Scientist: The target is an N-acetyltransferase domain-containing protein from Pseudomonadota: MILIRAAESKDIPSLKKLFLQLGYQTDTESLEQRICETQSTLCTLVAELDKEVCGVVVMNFITPVHENSLWALISALVIDESSRGAGIGQQLLIASERMALDKKCSQIELSSSERRTRAHKFYEDNGYKEVRKRFVKLLANLPLVY

The starting design is a 65-residue minibinder: QDLSEFFSEEEREEIYRTLKEAAKKGQKLRVFSKRFKGKTYAFPFLLKEENGKYRWVLYIRKLKN

Modelled complex:
């Protein structure tokens, strides 16, 4: 039985492994602070299969000044490589959508950088639509000019 | 809706225990997944507040295969 629940401090070793599969190495203290944070703008959910954490979704909630409603932004969705094909990703999306509906969000969108073409089919099969290209600028590469 | 249609008594006891634990931690969401009669279902439980009273609301969803 798959169980989706809020992330807890005990999940940190598993979360570090999952984020590393996306190519992110995360600092333990920073991750623990974010997990224990009670702010309403961040939600991190984990999936358990047989009591083992095997997936994670990270959401932010945004209120653009020009909009009358919240937007939900999924910034990461990771299923452990060995656990793919068990419907865990779909269950994490359902949980995310239910949380967004409870917060009165008008939409849910992805900002996660997906390198694999198969991710497009997964999201489309779950009712997501690609609507725009994204532009990114790395600020760490800007020269210091004095 | 009646959880006994989808879950054994043992499974329901585990669900209720998990929901009690979530409420004590201030957590608002639990989702369970189960195959039933060849279909996969999601059982999102969301903790709702109305007039200072809290209750778990279930939003059953049948998934496409």
């Amino acid at each position: 039985m798959i169980l989706i629940r809020a992330a807890e401090s005990k999940d940190i070793p598993s979360l570090k492994k999952l984020f590393l599969q996306l190519g992110y190495q995360t600092d333990t203290e920073s991750l623990e602070q974010r997990i224990c944070e009670t702010q309403s703008t961040l939600c991190t959910l984990v999936a358990e299969l047989d009591k083992e954490v095997c997936g994670v979704v990270v959401m932010n909630f945004i209120t653009p000044v020009h909009e009358n409603s919240l937007w939900a932004l999924i910034s990461a969705l990771v299923i452990d490589e060995s656990s793919r094909g068990a419907g865990i990703g779909q269950q994490l999306l359902i949980a995310s959508e239910r949380m967004a509906l409870d917060k009165k969000c008008s939409q849910i969108e992805l900002s996660s950088s997906e390198r694999r073409t198969r991710a497009h089919k997964f999201y489309e099969d779950n009712g997501y639509k690609e609507v725009r290209k994204r532009f990114v600028k790395l600020l760490a590469n800007l020269p210091l000019v004095y | 809706q009646d959880l006994s249609e989808f879950f054994s008594e043992e499974e329901r006891e585990e669900i209720y225990r998990t929901l009690k634990e979530a409420a004590k931690k201030g957590q608002k969401l639990r989702v369970f997944s189960k195959r039933f009669k060849g279909k996969t279902y999601a059982f999102p439980f969301l903790l709702k507040e109305e007039n200072g009273k809290y209750r778990w609301v279930l939003y059953i969803r049948k998934l496409k295969n």

Where does it sit?

Colleague: All structures and outcomes here are computed rather than measured. The binder's first strand pairs with the target's strand at Ile2 and Ile4, near Met1 and Glu8. Its second strand and the following loop cover a target helix running through Gln91, Ile94, Arg98 and Asp102. Each mutant is compared with the parent, the best design up to that point.

Scientist: K28P replaces a binder loop lysine that forms a salt bridge with the target's Asp102. Is it a downgrade?

Colleague: Yes, a large predicted downgrade, with no reliable binding arrangement. The bridge goes, but proline also restricts the backbone, and it may distort the entry to the first strand.

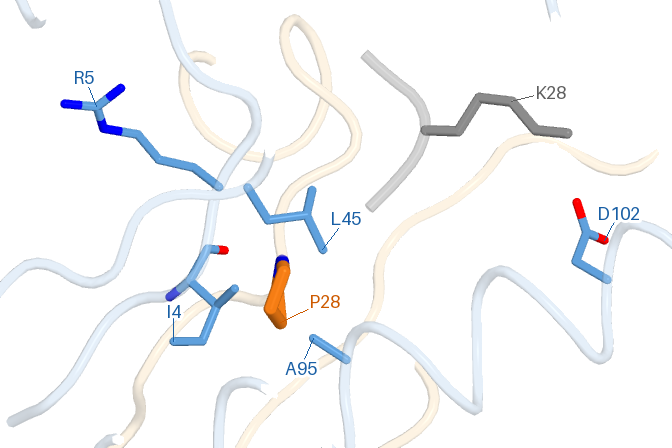
K28P, overlaid on the parent's pose near target Arg5, Leu45 and Asp102, with the old side chain gray, the new one orange and target residues blue. Here and below, any dashes link polar atoms that lie close in one sampled model; the text follows the consensus of the predictions, so the two can differ.

Scientist: Lys48, on the binder's second strand, also bridges to Asp102. Is K48Y beneficial, detrimental or neutral?

Colleague: Detrimental, as predicted. Tyrosine only grazes Asp102, so the lost charge pairing is the likely cost. The binder's Leu46 gains contact with the target's Arg98, but binder Arg17 comes near a like charge, target Lys51.

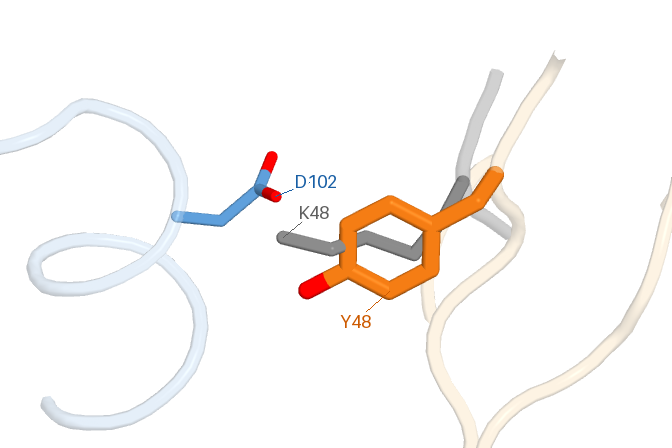
K48Y beside the target's Asp102.

Scientist: Pro44, on the same strand, brushes the target's Ile94 and Arg98. Gain, loss or no change from P44H?

Colleague: No predicted change. Histidine rests against the target's Ile94 and Ala95, and binder Leu63 reaches Gln91, but the binder's Leu29, Val31 and Ser33 lose some packing. These shifts seem to cancel, and the parent stays.

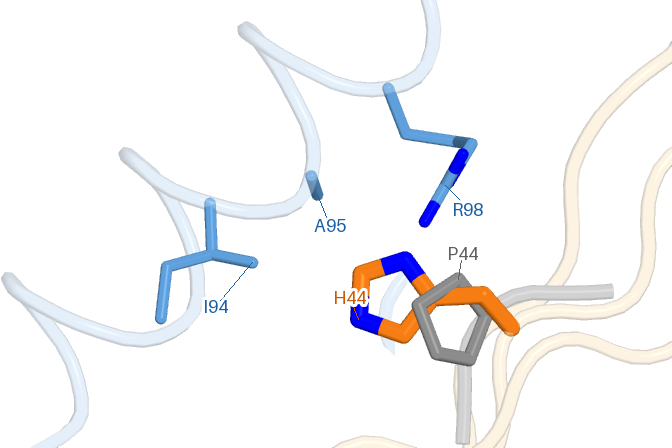
P44H with target Ile94, Ala95 and Arg98.

Scientist: Tyr41, also on that strand, only skims the target's Gln91. How should Y41L rank against the parent?

Colleague: Below it in predicted binding, and without a dependable pose. So faint a contact doesn't explain that; perhaps the ring supports the binder's own fold.

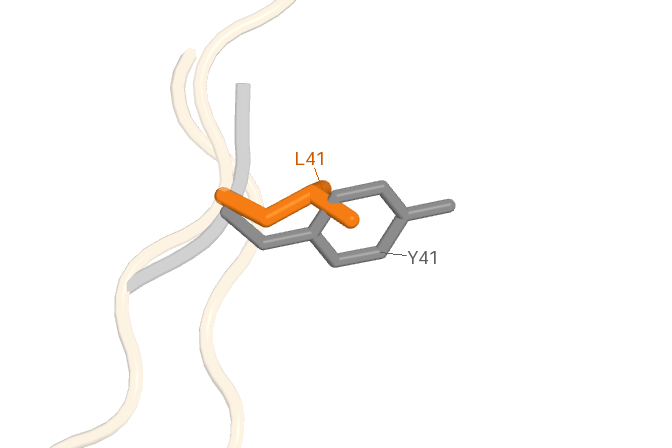
Y41L, with no target residue close enough to show.

Scientist: Ser33, on the binder's first strand, pairs its backbone with the target's Ile2, hydrogen-bonds to Gln91 and nestles against both. Is S33H a downgrade?

Colleague: Yes, a large one in the prediction, and the binder finds no clear placement. Histidine probably cannot reproduce serine's short hydrogen bond to Gln91.

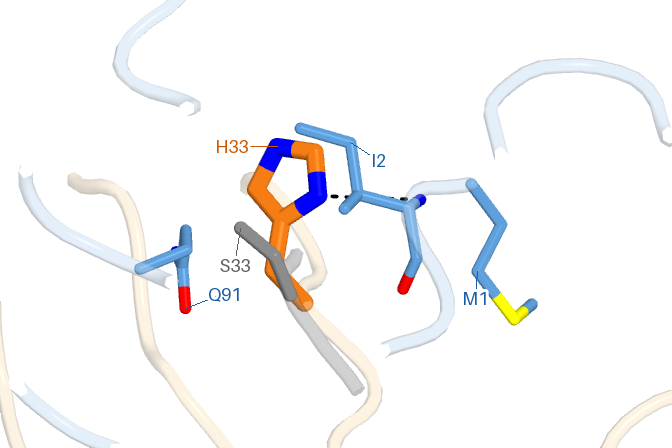
S33H with target Met1, Ile2 and Gln91.

Scientist: Take E14Y, T40Q and A42L together. Binder Glu14, in the helix, grazes the target's Lys51. On the second strand, Thr40 grazes target Gln91 and Ala42 contacts Ile94. Which label fits?

Colleague: Beneficial in the prediction, so this becomes the parent. Tyr14 lies against the target's Met1, Gln40 still grazes Gln91, and Leu42 covers both Gln91 and Ile94. Binder Ser33 loses its packing with Gln91, as Leu63 does with Gln90 and Ile94. Extra nonpolar burial plausibly outweighs that, though no single replacement can take the credit.

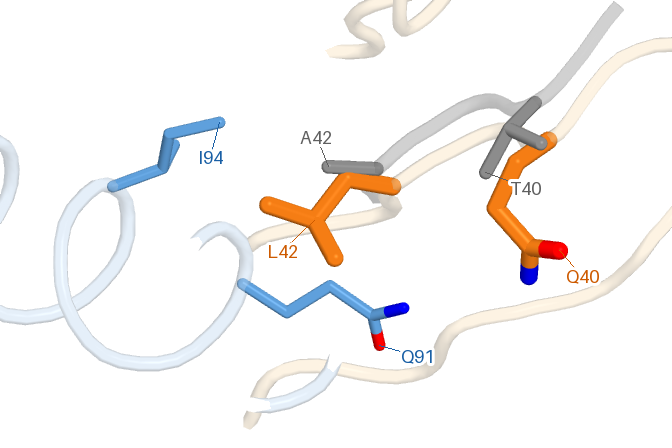
A42L and T40Q with target Gln91 and Ile94.

Scientist: Now K28Q, S33Q and L46F. Binder Lys28 bridges to the target's Asp102, Leu46 leans on that aspartate, and Ser33 bonds to Ile2 and Gln91. Gain, loss or no change?

Colleague: A large predicted loss, leaving the pose uncertain. Ser33 is a suspect, given the histidine result, but the other replacements may contribute.

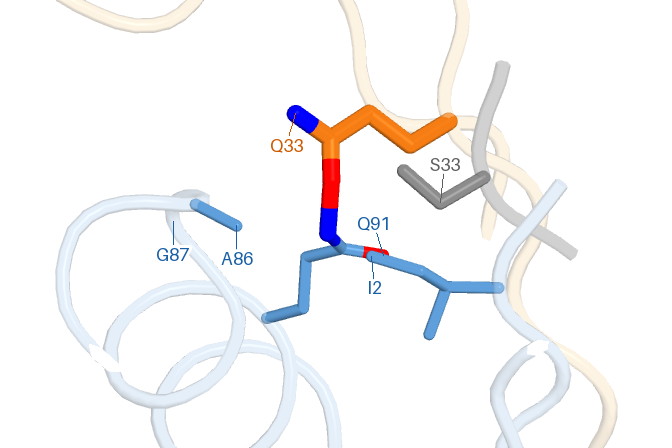
S33Q with target Ile2, Ala86, Gly87 and Gln91.

Scientist: K28E alone reverses the charge in that bridge to Asp102. How does it rank?

Colleague: Level with the parent in predicted binding, so it isn't kept. Glutamate just reaches the target's Lys103, and binder Leu63 regains Ile94. This bridge appears dispensable, which suggests that proline's problem is its backbone.

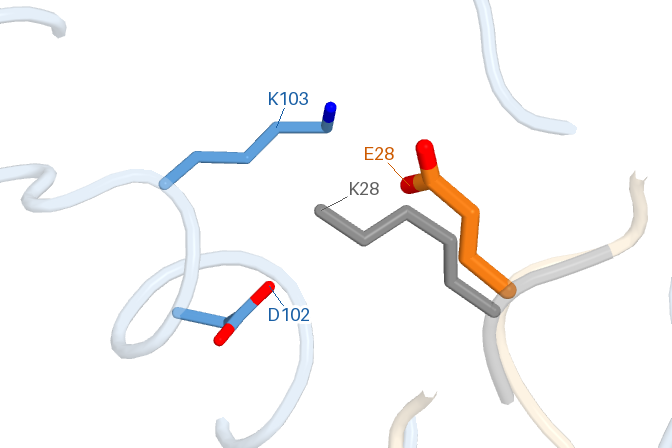
K28E with target Asp102 and Lys103.

Scientist: The binder's Leu42 sits against the target's Gln91 and Ile94. Is L42M a downgrade?

Colleague: No, a predicted upgrade, and the new parent. Methionine keeps the same partners, while binder Leu63 returns to Ile94. A flexible, unbranched chain may fit the helix surface better and leave room for its neighbor.

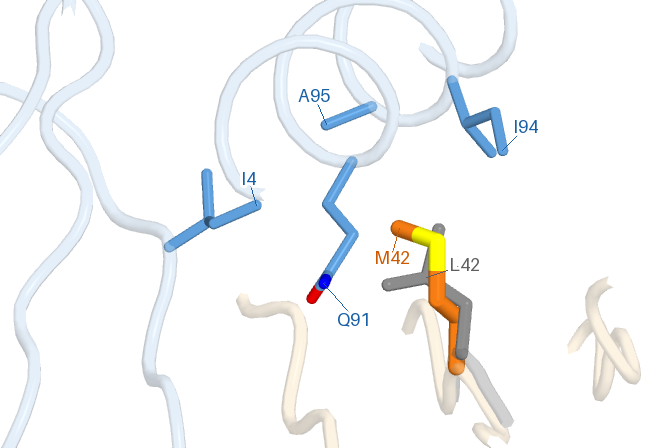
L42M with target Ile4, Gln91, Ile94 and Ala95.

Scientist: Glu50, on the binder's second strand, has no lasting contact with the target. Which label for E50R?

Colleague: Neutral, by prediction. Arginine finds no partner either, so charge here probably matters little. The parent stays.

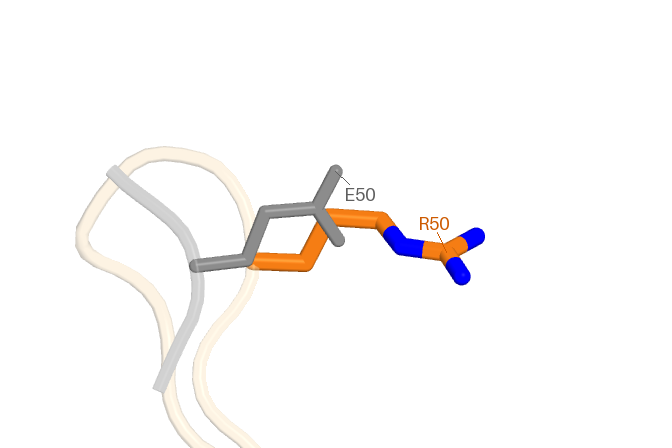
E50R, with no target residue near enough to draw.

Scientist: Tyr59, in a binder loop, lies against the target's Arg98. Gain, loss or no change from Y59I?

Colleague: A large computed loss. Isoleucine hardly reaches Arg98, and binder Leu46 loses it too, although Leu29 picks up the target's Ala95. An aromatic ring offers arginine a flat face and a cation-pi attraction, which isoleucine presumably cannot replace.

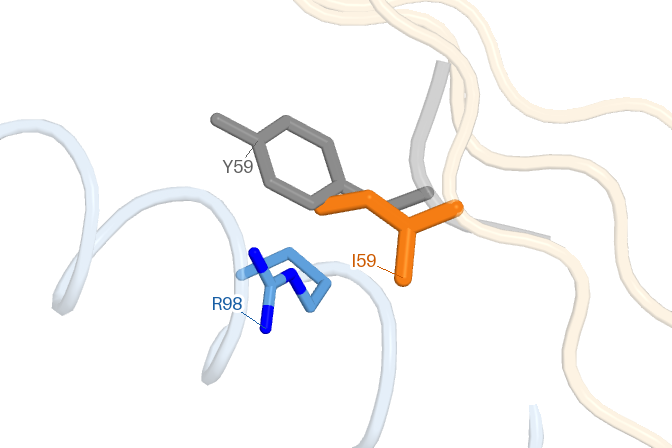
Y59I beside the target's Arg98.

Scientist: S33G removes the binder's serine side chain where it bonds to the target's Gln91, beside the backbone pairing with Ile2. Where does it rank?

Colleague: Below the parent, in the prediction. The pairing survives, but the Gln91 bond goes. That suggests the hydroxyl is useful and smallness alone isn't enough; glycine may also loosen the strand.

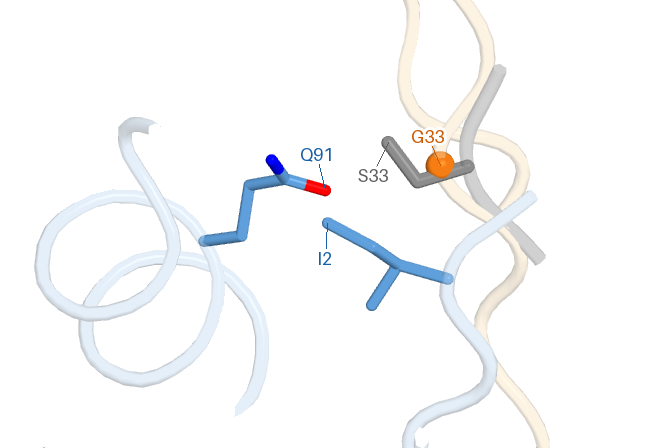
S33G with target Ile2 and Gln91.

Scientist: Consider Q27N, M42R and L46I. Binder Gln27, in a loop, contacts the target's Ala6 and hydrogen-bonds to Glu8. Met42 covers Gln91 and Ile94, and Leu46 meets Arg98 and Asp102. Is this a downgrade?

Colleague: Yes, a large predicted downgrade, with no trustworthy pose. Arginine puts a charge against nonpolar Ile94, and asparagine may fall short of Glu8, but the causes can't be separated.

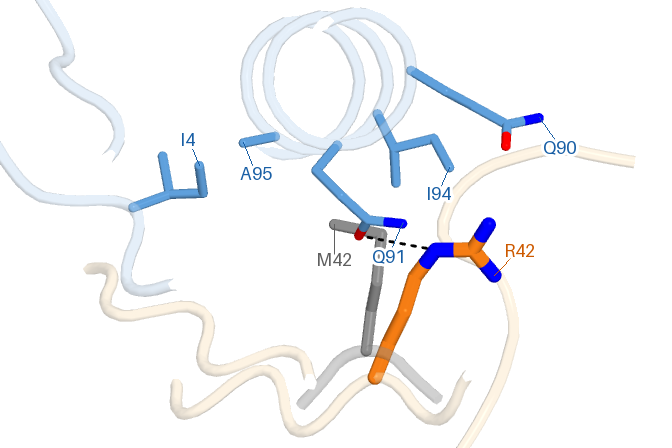
M42R with target Ile4, Gln90, Gln91, Ile94 and Ala95.

Scientist: What label suits S33Y, Q40S and L46V? Binder Ser33 bonds to the target's Ile2 and Gln91, Gln40 brushes Gln91, and Leu46 meets Arg98 and Asp102.

Colleague: Detrimental, the prediction says. Tyr33 keeps the backbone pairing and lies against Ile2 and Gln91, so a large residue can fit, but the Gln91 hydrogen bond disappears. Ser40 loses touch, Val46 keeps its partners, and binder Val31 trades packing with the target's Ile4 for Ala95. The missing bond is a plausible cause, though not an isolated one.

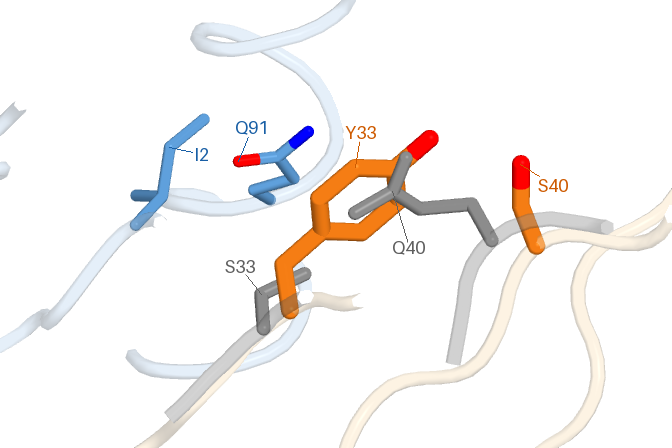
S33Y and Q40S with target Ile2 and Gln91.

Scientist: Then Y14I, K25G and Q40M. In the binder's helix, Tyr14 rests on the target's Met1 and Lys25 bridges to Glu8, while strand residue Gln40 brushes Gln91. Gain, loss or no change?

Colleague: A large predicted loss. Ile14 scarcely meets Met1, Gly25 has no partner, and Met40 still only brushes Gln91. The lost packing and salt bridge could both matter, as could glycine's tendency to weaken a helix.

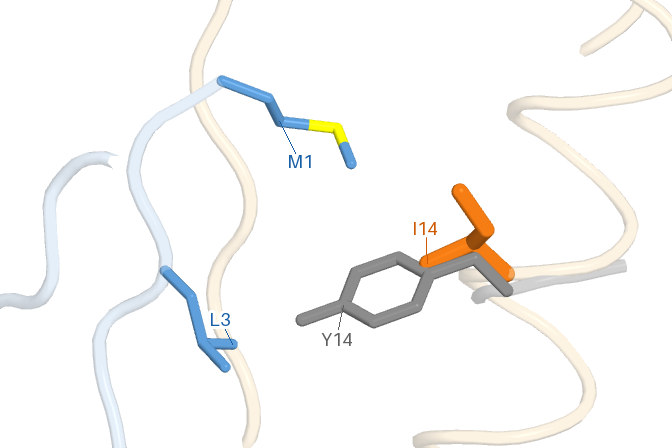
Y14I with target Met1 and Leu3.

Scientist: Phe7, in a binder loop, also contacts the target's Met1. How should F7M rank?

Colleague: Level with the parent in the prediction, so phenylalanine stays. Methionine keeps the contact, and the binder's Ile15 and Lys34 join in around Met1. A nonpolar side chain seems sufficient here, with or without a ring.

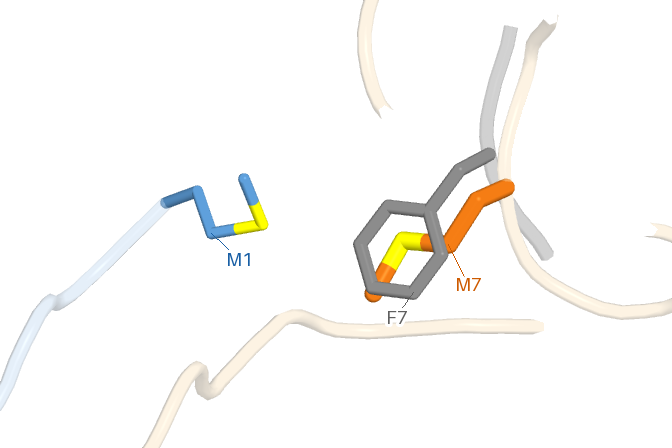
F7M beside the target's Met1.

Scientist: Q27T alone changes the binder glutamine that touches the target's Ala6 and bonds to Glu8. Is that a downgrade?

Colleague: Yes, a predicted downgrade. Threonine only grazes Ala6 and makes no bond to Glu8. The position probably needs glutamine's reach.

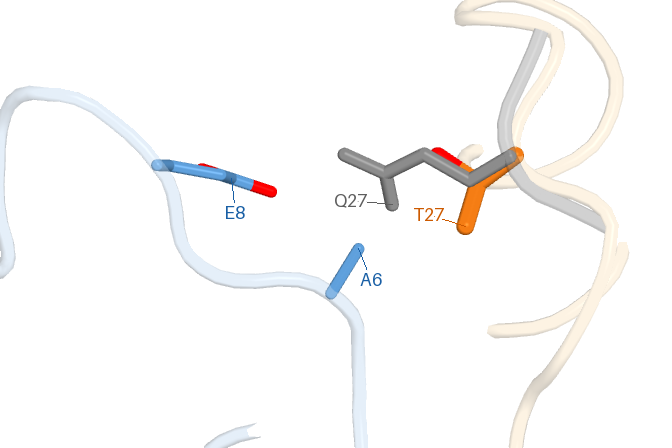
Q27T with target Ala6 and Glu8.

Scientist: Arg30, on the binder's first strand, lies against the target's Arg5. Is R30V beneficial, detrimental or neutral?

Colleague: Beneficial in the prediction, and it becomes the parent. Valine only lightly touches the target's Leu3 and Ile4, while binder Leu29 shifts from target Leu45 to Ala95. The gain likely comes from removing a positive charge beside another, and from valine's preference for strands.

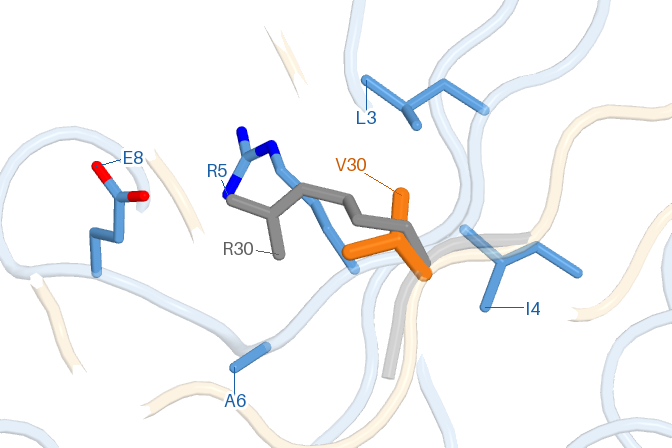
R30V with target Leu3, Ile4, Arg5, Ala6 and Glu8.

Scientist: Leu63, in a binder loop, rests on the target's Ile94. Gain, loss or no change from L63Q?

Colleague: A large predicted loss. Glutamine hardly contacts Ile94, and its polar amide is probably a poor cover for that hydrophobic side chain.

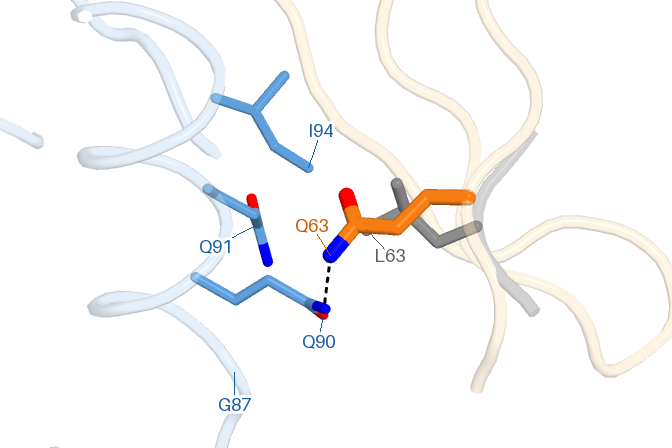
L63Q with target Gly87, Gln90, Gln91 and Ile94.

Scientist: Which design comes out best overall?

Colleague: The one carrying E14Y, R30V, T40Q and A42M, the last reached by way of leucine. Its modelled interface is confident, and its predicted binding is far better than the starting design's. Its sequence is: QDLSEFFSEEEREYIYRTLKEAAKKGQKLVVFSKRFKGKQYMFPFLLKEENGKYRWVLYIRKLKN

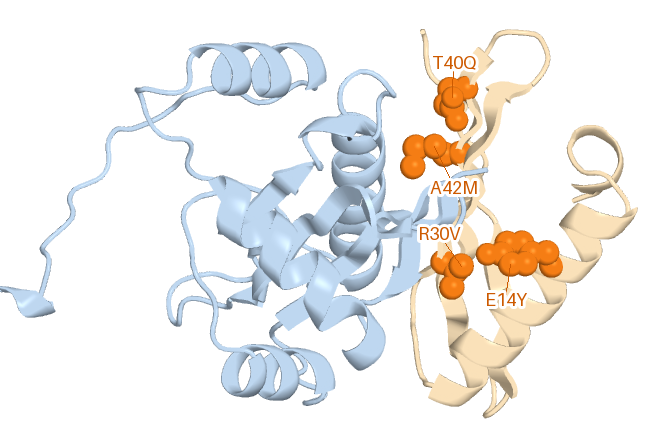
The final complex, with the target pale blue, the binder pale orange and side chains that differ from the start as orange spheres.

Scientist: So what does this target want from a binder?

Colleague: The predictions favor a strand that pairs with the target's Ile2 and Ile4 through binder positions 33 and 31, with serine at 33 bonding to Gln91 and valine at 30 in place of arginine. On the target's helix, they favor Met42 and Leu63 over Ile94, Leu29 against Ala95 and Met99, and Tyr59 with Leu46 against Arg98. The binder's Phe7, Tyr14 and Phe32 cover the target's Met1.

Long polar side chains suit the edges: binder Lys48 for the target's Asp102, and Gln27 with Lys25 for Glu8, though Lys25 is never changed alone. Charge at binder positions 28 and 50 appears to matter little. The predictions argue against proline at 28, a shorter side chain at 27, a polar one at 63, losing the charge at 48, giving up Ser33, or trading Tyr41 or Tyr59 for an aliphatic residue.